Substitutions in a minibinder against N-acetylglucosamine kinase

The target is an N-acetylglucosamine kinase from Pseudomonadota.

Target sequence: MSDAKENADLRLGIDLGGTKIAGIVLDGEARVCAERRVDTPENGYNATLEAIIDLVMALESDIGESGLRLGVGTPGSVLPATGRLRNANSQCLNGKTLGADLERALSREVRLANDADCLALSEARDGAAAEHRNVFGVILGTGVGGGLVIDKQLITGRNGLAGEWGHTCLPWPSSAEMRQPPRCWCGLDSCLEAWISGPGMTADHVRRGGYDIPARDIVERAEAGERLAGATLKVWLQRVARAMAMIVNILDPDVIVVGGGLSQIRWLYSEVPKIWAQHAFADHIDTPLIAAAHGDASGVRGAARLWPLETEPT

Starting minibinder: GPRYTPEEIDRLEAIAAALQEEFFAENGIPSDPDGNAEVYFRAILQLTPEELDAILAEAFRRLQ

Structure prediction before any mutation:
């Protein structure tokens, strides 16, 4: 195999996280040729832009290449009409034209996508959902994200909002859930993110009388037999099931793939499908619910896949 | 700040455990009264949210 053919199949991905920036180079068989991680700079947009540029160049140097196709996974989303980032939890990014700035600095076309989009694409192309054509990827972590792949193609939507399921309301709310719904940071009441994110689980635990502790600790305490934590985890599973029944009713995907820190909760995969049948528009639902195969690397791998191989759907 | 002291939470947990075991026994739900957490969580999964909320509300009432 000549080096020229191998280079044509190389894809460089960057995952721009709040605390870490990850970079990866994948070949045509999705093997990792290089990878690096750096801390996300604390001192603003320009430092973050330079860190990405430096990381791209370092990865190219690692493999003796230049000018690789670049995909970048970002928090928030790009408004297609303006090219500007919005709704990023890293405020320095909001309103910026990250794609255009990178294209100028690196003299190449750059593709951007949201982190949940990157997860869905990664898992659909060579991860847990590789044998499926229609995939809904879910991130359950600090936030609640969704990404949609149809016929192996990422669906971004007219406004860049496809898959923003986390900012829809909790379906079939109980009377208690209707009386005092949590306010989401987006300004709406009762968003899924405010209920079933890690912080959402913690807030529910505190409302129930428990300590203000991270969701991971609540789960550990529930599994150790604590009654308040057990109640919190059980109610969380019920809410996730209702939320995912909406995905089934609207999109009916071949598979739902879960990433993010809360994807480690084993009860998701055993219990949620049992419950969602009560809210799906059918008595029998056989949609698989599975964990992402690439773990914390799924986002950066998905960023690399924003530039499909010649043999992949466009 | 927490609404309840550690001692109040410990007492709540004991009251809730007793109420839940009574509910499990009355409804034929297998449980492990000796504290196997896995068996406990599997038993609690069989309750409705309303049943669980009612048990916890009673435990909080008895805490007072």
């Amino acid at each position: 195999m000549s080096d020229a053919k191998e280079n044509a199949d190389l894809r460089l991905g960057i995952d721009l996280g709040g605390t870490k920036i990850a970079g990866i180079v994948l070949d045509g068989e999705a093997r990792v040729c290089a990878e690096r991680r750096v801390d996300t700079p604390e001192n603003g947009y320009n430092a973050t832009l330079e860190a990405i540029i430096d990381l791209v160049m370092a990865l190219e140097s690692d493999i003796g290449e230049s000018g690789l196709r670049l995909g970048v996974g970002t928090p928030g989303s790009v408004l297609p009409a303006t090219g500007r980032l919005r709704n990023a939890n890293s405020q320095c990014l909001n309103g910026k034209t990250l794609g255009a700035d990178l294209e100028r600095a690196l003299s190449r076309e750059v593709r951007l996508a949201n982190d949940a989009d990157c997860l869905a694409l990664s898992e659909a192309r060579d991860g847990a959902a590789a044998e499926h054509r229609n995939v809904f990827g879910v991130i359950l972590g600090t936030g609640v994200g969704g990404g949609l792949v149809i016929d192996k193609q990422l669906i971004t939507g007219r406004n860049g909002l496809a898959g923003e399921w986390g900012h829809t309301c909790l379906p079939w709310p109980s009377s208690a859930e209707m009386r005092q719904p949590p306010r989401c940071w987006c300004g709406l009441d009762s968003c899924l993110e405010a209920w079933i994110s890690g912080p959402g689980m913690t807030a529910d635990h505190v409302r129930r009388g428990g300590y203000d502790i991270p969701a991971r600790d609540i789960v550990e305490r529930a599994e150790a037999g604590e009654r308040l934590a057990g109640a919190t985890l059980k109610v969380w599973l019920q809410r996730v099931a209702r939320a995912m029944a909406m995905i089934v009713n609207i999109l009916d995907p071949d598979v739902i793939v879960v990433g993010g820190g809360l994807s480690q909760i084993r009860w998701l995969y055993s219990e949620v499908p049992k419950i969602w049948a009560q809210h799906a528009f059918a008595d029998h639902i056989d949609t698989p619910l599975i964990a992402a195969a690439h773990g914390d690397a799924s986002g950066v791998r998905g960023a690399a896949r924003l530039w499909p191989l010649e043999t992949e759907p466009t | 700040g927490p609404r309840y002291t550690p001692e109040e939470i410990d007492r709540l947990e004991a009251i809730a455990a007793a109420l839940q075991e009574e509910f499990f026994a009355e409804n034929g739900i297998p449980s492990d009264p000796d504290g196997n957490a896995e068996v406990y969580f599997r038993a609690i999964l069989q309750l409705t949210p309303e049943e669980l909320d009612a048990i916890l509300a009673e435990a909080f009432r008895r805490l007072q």

Nothing here is measured in a lab: the structures are computed, and each effect is judged by how a structure prediction model rates the interface.

The first variant carries L47A and is a far poorer predicted binder than the starting design, which remains the baseline. Binder L47 lies in the loop between helices 2 and 3 and makes a backbone hydrogen bond to target K234. With alanine there, the model cannot place the binder reliably. Alanine has the same backbone atoms as leucine, so the larger side chain may be needed to hold the loop in a shape that presents them.

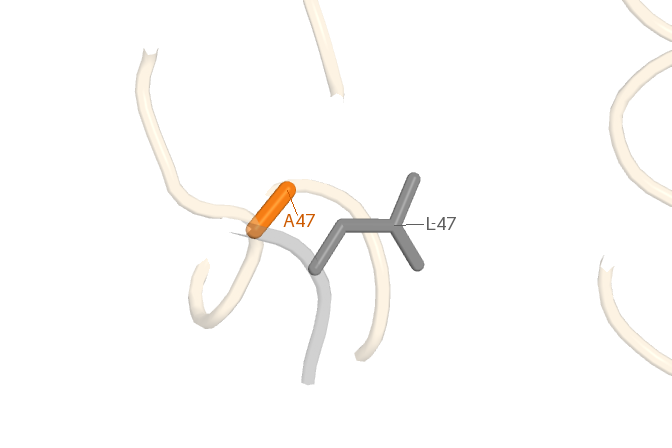
L47A, with the old binder laid onto the new pose; in the close-ups the old side chain is gray, the new one orange and any target residues blue. Dashes in these pictures mark polar contacts in a single prediction; the text goes by what most predictions agree on, which may be fewer bonds.

Pairing Y40F with F41R in helix 2 also gives a much poorer predicted binder. In the baseline, Y40 rests against target G225 and R227, while F41 sits among target G230, L233, L237 and W267. The variant has no dependable docked position. A charged arginine in that nonpolar patch is a plausible cause, although the loss of the tyrosine hydroxyl is not tested separately.

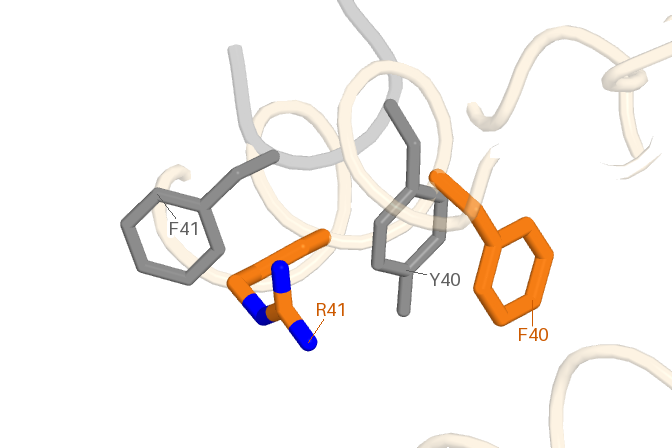
F41R and Y40F, with the old binder superimposed on the new pose.

With P49A, in helix 3, predicted binding is about unchanged, and the substitution is not kept. The proline lies against target Q238, which alanine only grazes. That contact seems to contribute little.

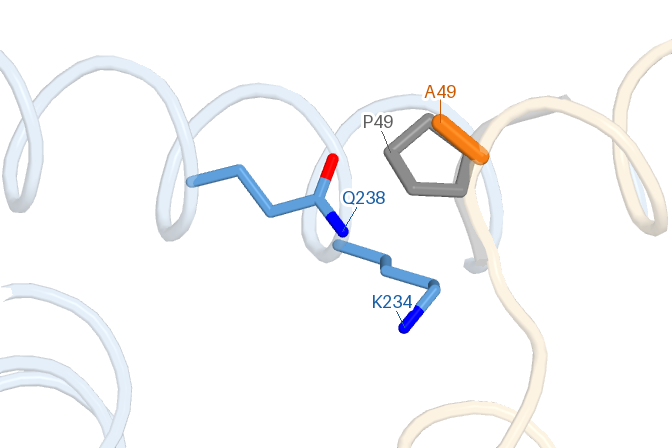
P49A beside target K234 and Q238.

The next variant combines A37P in helix 2 with F60E in helix 3. It is a far better predicted binder and becomes the baseline. A37 touches target A224, whereas P37 touches the neighbouring E223. F60 leans on target L228, whereas E60 has no lasting partner on the target. The binder's N-terminal end also engages more closely: R3 settles against target R207, P6 makes a backbone hydrogen bond to target Y211, and I9 meets target G210. Meanwhile A16 leaves target R227 and P49 leaves target Q238. Such scattered changes suggest that the whole binder sits a little differently. Proline restricts the backbone and glutamate replaces a bulky ring, so either substitution, or both, could be responsible.

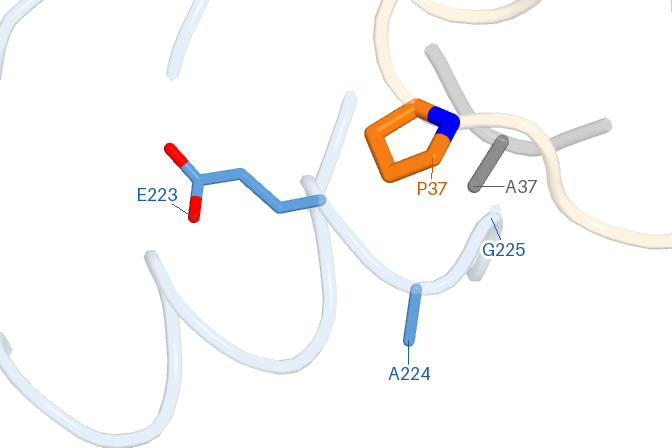
A37P with target E223, A224 and G225.

I9V, in helix 1, makes neither a better nor a poorer predicted binder, so isoleucine stays. I9 reaches target G210 and Y211, while valine, one carbon smaller, reaches only Y211. Binder I44 also loses touch with target G230. The interface appears to tolerate this small trimming.

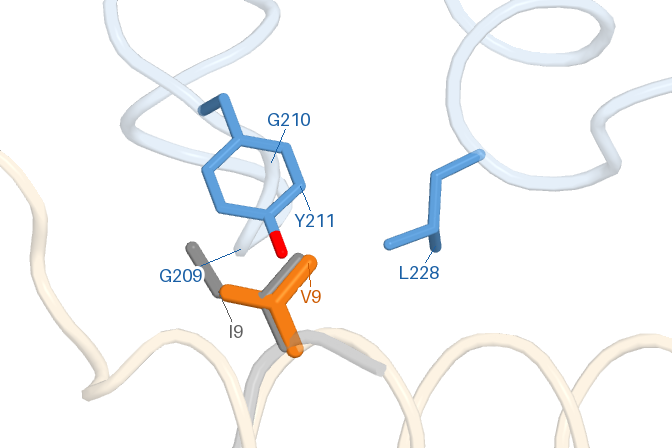
I9V near target G209, G210, Y211 and L228.

Together, R3V and L52R produce a far poorer predicted binder and are dropped. In the baseline, R3 in the N-terminal loop lies along target R207 and hydrogen bonds to its backbone, and L52 in helix 3 fits against target A231 and K234. The model finds no convincing arrangement for the variant. Valine cannot make a side-chain hydrogen bond, and arginine at 52 would bring a positive charge up to a lysine. Either could explain the loss.

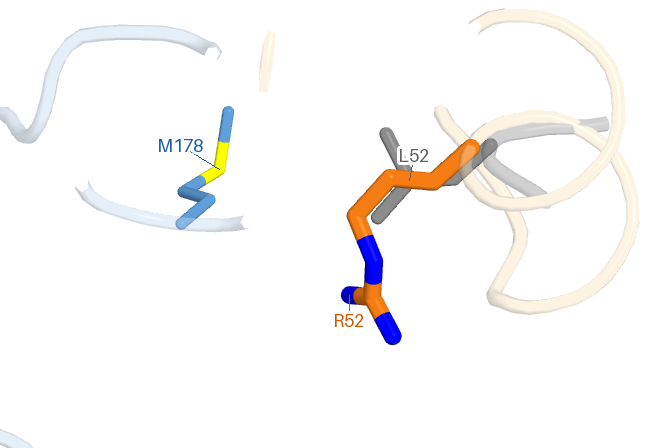
L52R, with the old binder laid onto the new pose and target M178 drawn.

The P33I variant is about as good a predicted binder as the baseline and is not carried forward. Proline and isoleucine at this loop position both just brush target R227. Elsewhere, binder I44 gains a backbone hydrogen bond to target K234, and binder Q20 loses its hydrogen bond to target R227. Position 33 is probably too peripheral for a larger nonpolar side chain to help.

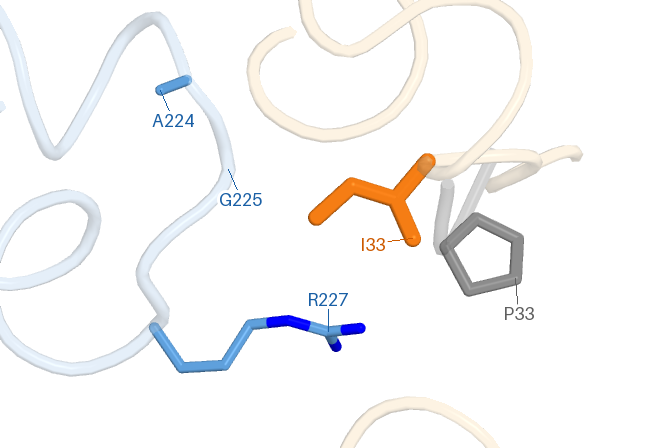
P33I near target A224, G225 and R227.

F41W gives a much poorer predicted binder, and phenylalanine is retained. From helix 2, the baseline's F41 is surrounded by target G230, L233, K234, L237 and W267. With tryptophan, the binder's placement becomes uncertain. Tryptophan is still aromatic and largely nonpolar, so its extra bulk is the likely problem. Read alongside the variant containing F41R, this suggests a site that is selective for both size and chemistry.

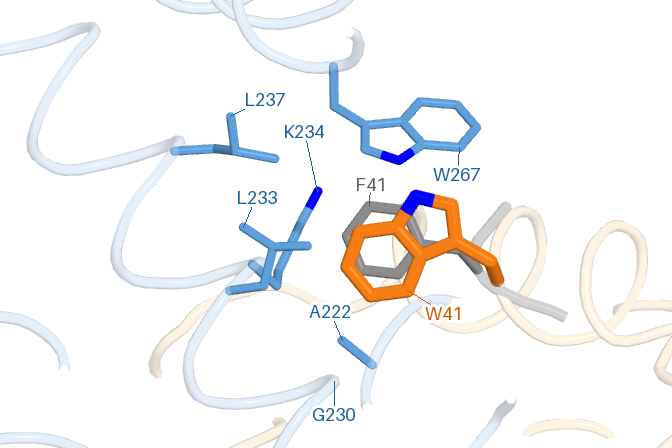
F41W among target A222, G230, L233, K234, L237 and W267.

One turn along helix 2 comes I44R, which yields a far poorer predicted binder and is set aside. I44 nestles against target G230 and K234, while the arginine variant has no trustworthy pose from which to read contacts. Glycine leaves a flat spot on a helix that a compact nonpolar side chain can cover. Arginine is probably too long for it and may also be repelled by the target lysine.

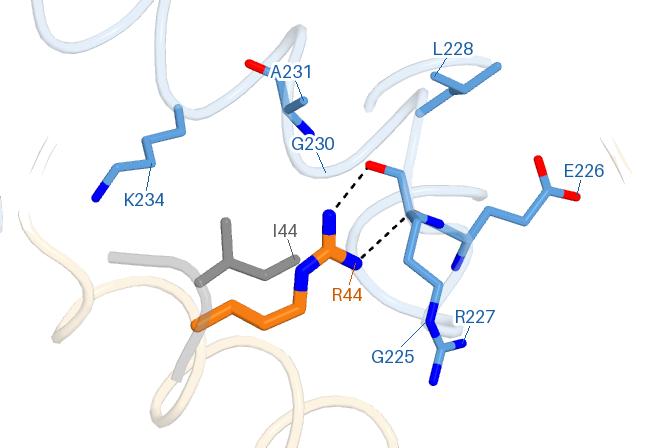
I44R with nearby target residues, including R227, G230, A231 and K234.

A variant with E13N in helix 1 and L52M in helix 3 is a much poorer predicted binder, leaving the baseline in place. Locally, little changes. N13 keeps the hydrogen bonds that E13 makes to the backbone of target R227 and L228, though it lies against target E226 and L228 instead of E226 and R227. M52, like leucine, meets target A231 and K234. Farther away, binder L45 gains contact with target K234, but R3, P6 and I9 lose the contacts with target R207, Y211 and G210 that arrived with A37P and F60E. A loosened N-terminal end may account for the result, but it cannot be assigned to one substitution.

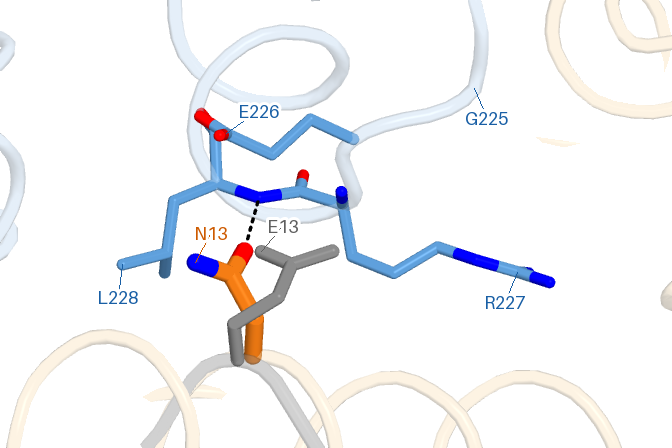
E13N with target G225, E226, R227 and L228.

Combining I9A in helix 1 with Y40Q in helix 2 makes a poorer predicted binder, and neither is kept. A9 still touches target Y211 but no longer G210, and Q40 still touches target R227 but no longer G225. Binder F41 also slips away from target L237. New contacts do appear: A17 makes a backbone hydrogen bond to target R227, I44 leans on the same arginine, and P49 returns to target Q238. They evidently do not compensate, and the pairing leaves open which substitution does the harm.

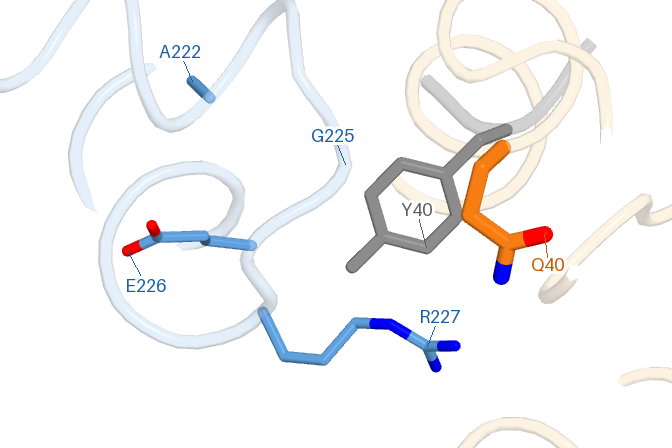
Y40Q near target A222, G225, E226 and R227.

With E21Q alone, in helix 1, the design is a far poorer predicted binder, so glutamate stays. E21 lies against target R227 and forms a salt bridge with it, whereas Q21 hardly reaches it. In helix 2, Y40 loses target G225 and F41 loses target L237, while L45 gains target K234. Glutamine is nearly the same size as glutamate but neutral, which makes this a fairly clean test of charge. The salt bridge appears important and may also help to seat the neighbouring helix.

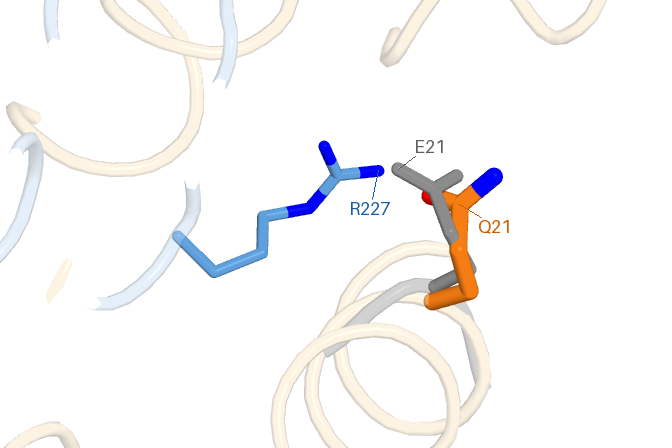
E21Q beside target R227.

E60K reverses a charge in helix 3. The result is a better predicted binder, which takes over as the baseline. Where E60 has no stable target contact, K60 donates a hydrogen bond to the backbone of target R207. Binder D53 gains a salt bridge with target R208 and P49 regains target Q238, while binder R3 gives up its hold on target R207. A lysine near two arginines may look unfavorable, but its partner here is backbone, where a carbonyl oxygen suits its amino group. The gain plausibly comes from firmer anchoring of helix 3.

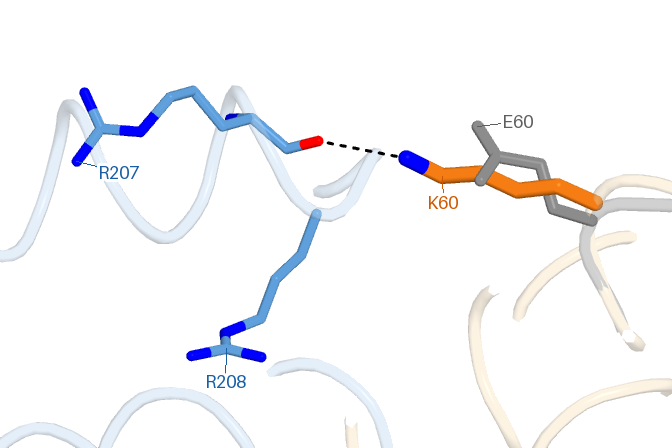
E60K with target R207 and R208.

On this baseline, E13W gives a far poorer predicted binder and is not adopted. From helix 1, E13 tucks against target E226 and R227 and hydrogen bonds to the backbone of target R227 and L228. The model cannot settle on a position for the tryptophan variant. A large indole ring lacks the hydrogen bond acceptors of a carboxylate and may not fit. The variant containing E13N fares badly even with these bonds intact, so they alone do not seem sufficient.

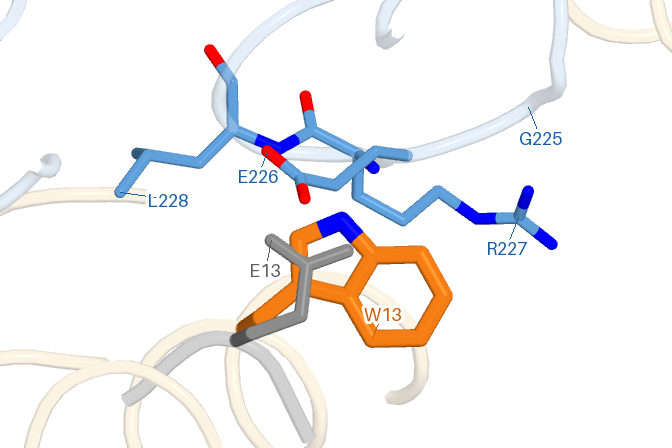
E13W with target G225, E226, R227 and L228.

Y40N, in helix 2, makes a better predicted binder and is carried forward. In the baseline, Y40 rests on target R227, which the small, polar asparagine scarcely touches. The contacts do not explain the improvement. It does show that the ring is dispensable in this background, and it cautions against blaming position 40 for the earlier losses, since Y40F and Y40Q each came with a second substitution.

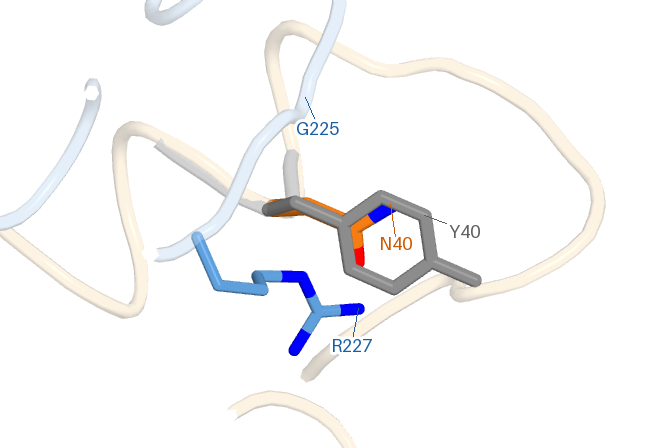
Y40N near target G225 and R227.

The best design overall is this Y40N variant. It differs from the start by A37P, Y40N and F60K (by way of E60) and is a far better predicted binder than the starting design.

Final sequence: GPRYTPEEIDRLEAIAAALQEEFFAENGIPSDPDGNPEVNFRAILQLTPEELDAILAEAKRRLQ

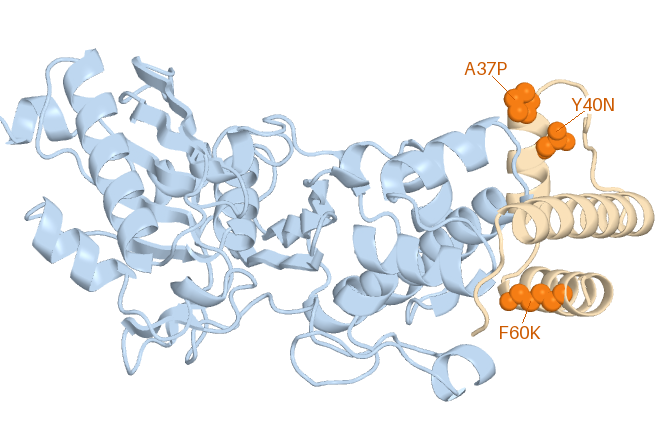
The whole final complex, with the target pale blue, the binder pale orange and the side chains that differ from the start as orange spheres.

Against this target, the predictions favor a closely fitted nonpolar centre. Binder position 41 does best as phenylalanine, against target G230, L233 and W267. It is supported by isoleucine at 44 over target G230, leucine at 47 in the loop that bonds to target K234, and probably leucine at 52, which is only changed in pairs.

Around that centre, they favor well-placed polar groups: glutamate at binder position 21 for the salt bridge with target R227, glutamate at 13 for the backbone of target R227 and L228, and lysine at 60 for the backbone of target R207. Asparagine is preferred to tyrosine at binder position 40, and proline at 37 belongs to the best design, though its own share is unknown. Binder positions 9, 33 and 49 tolerate the single substitutions tried. The predictions argue against tryptophan at 13 or 41, arginine in the nonpolar centre, shortening L47 to alanine and neutralizing E21.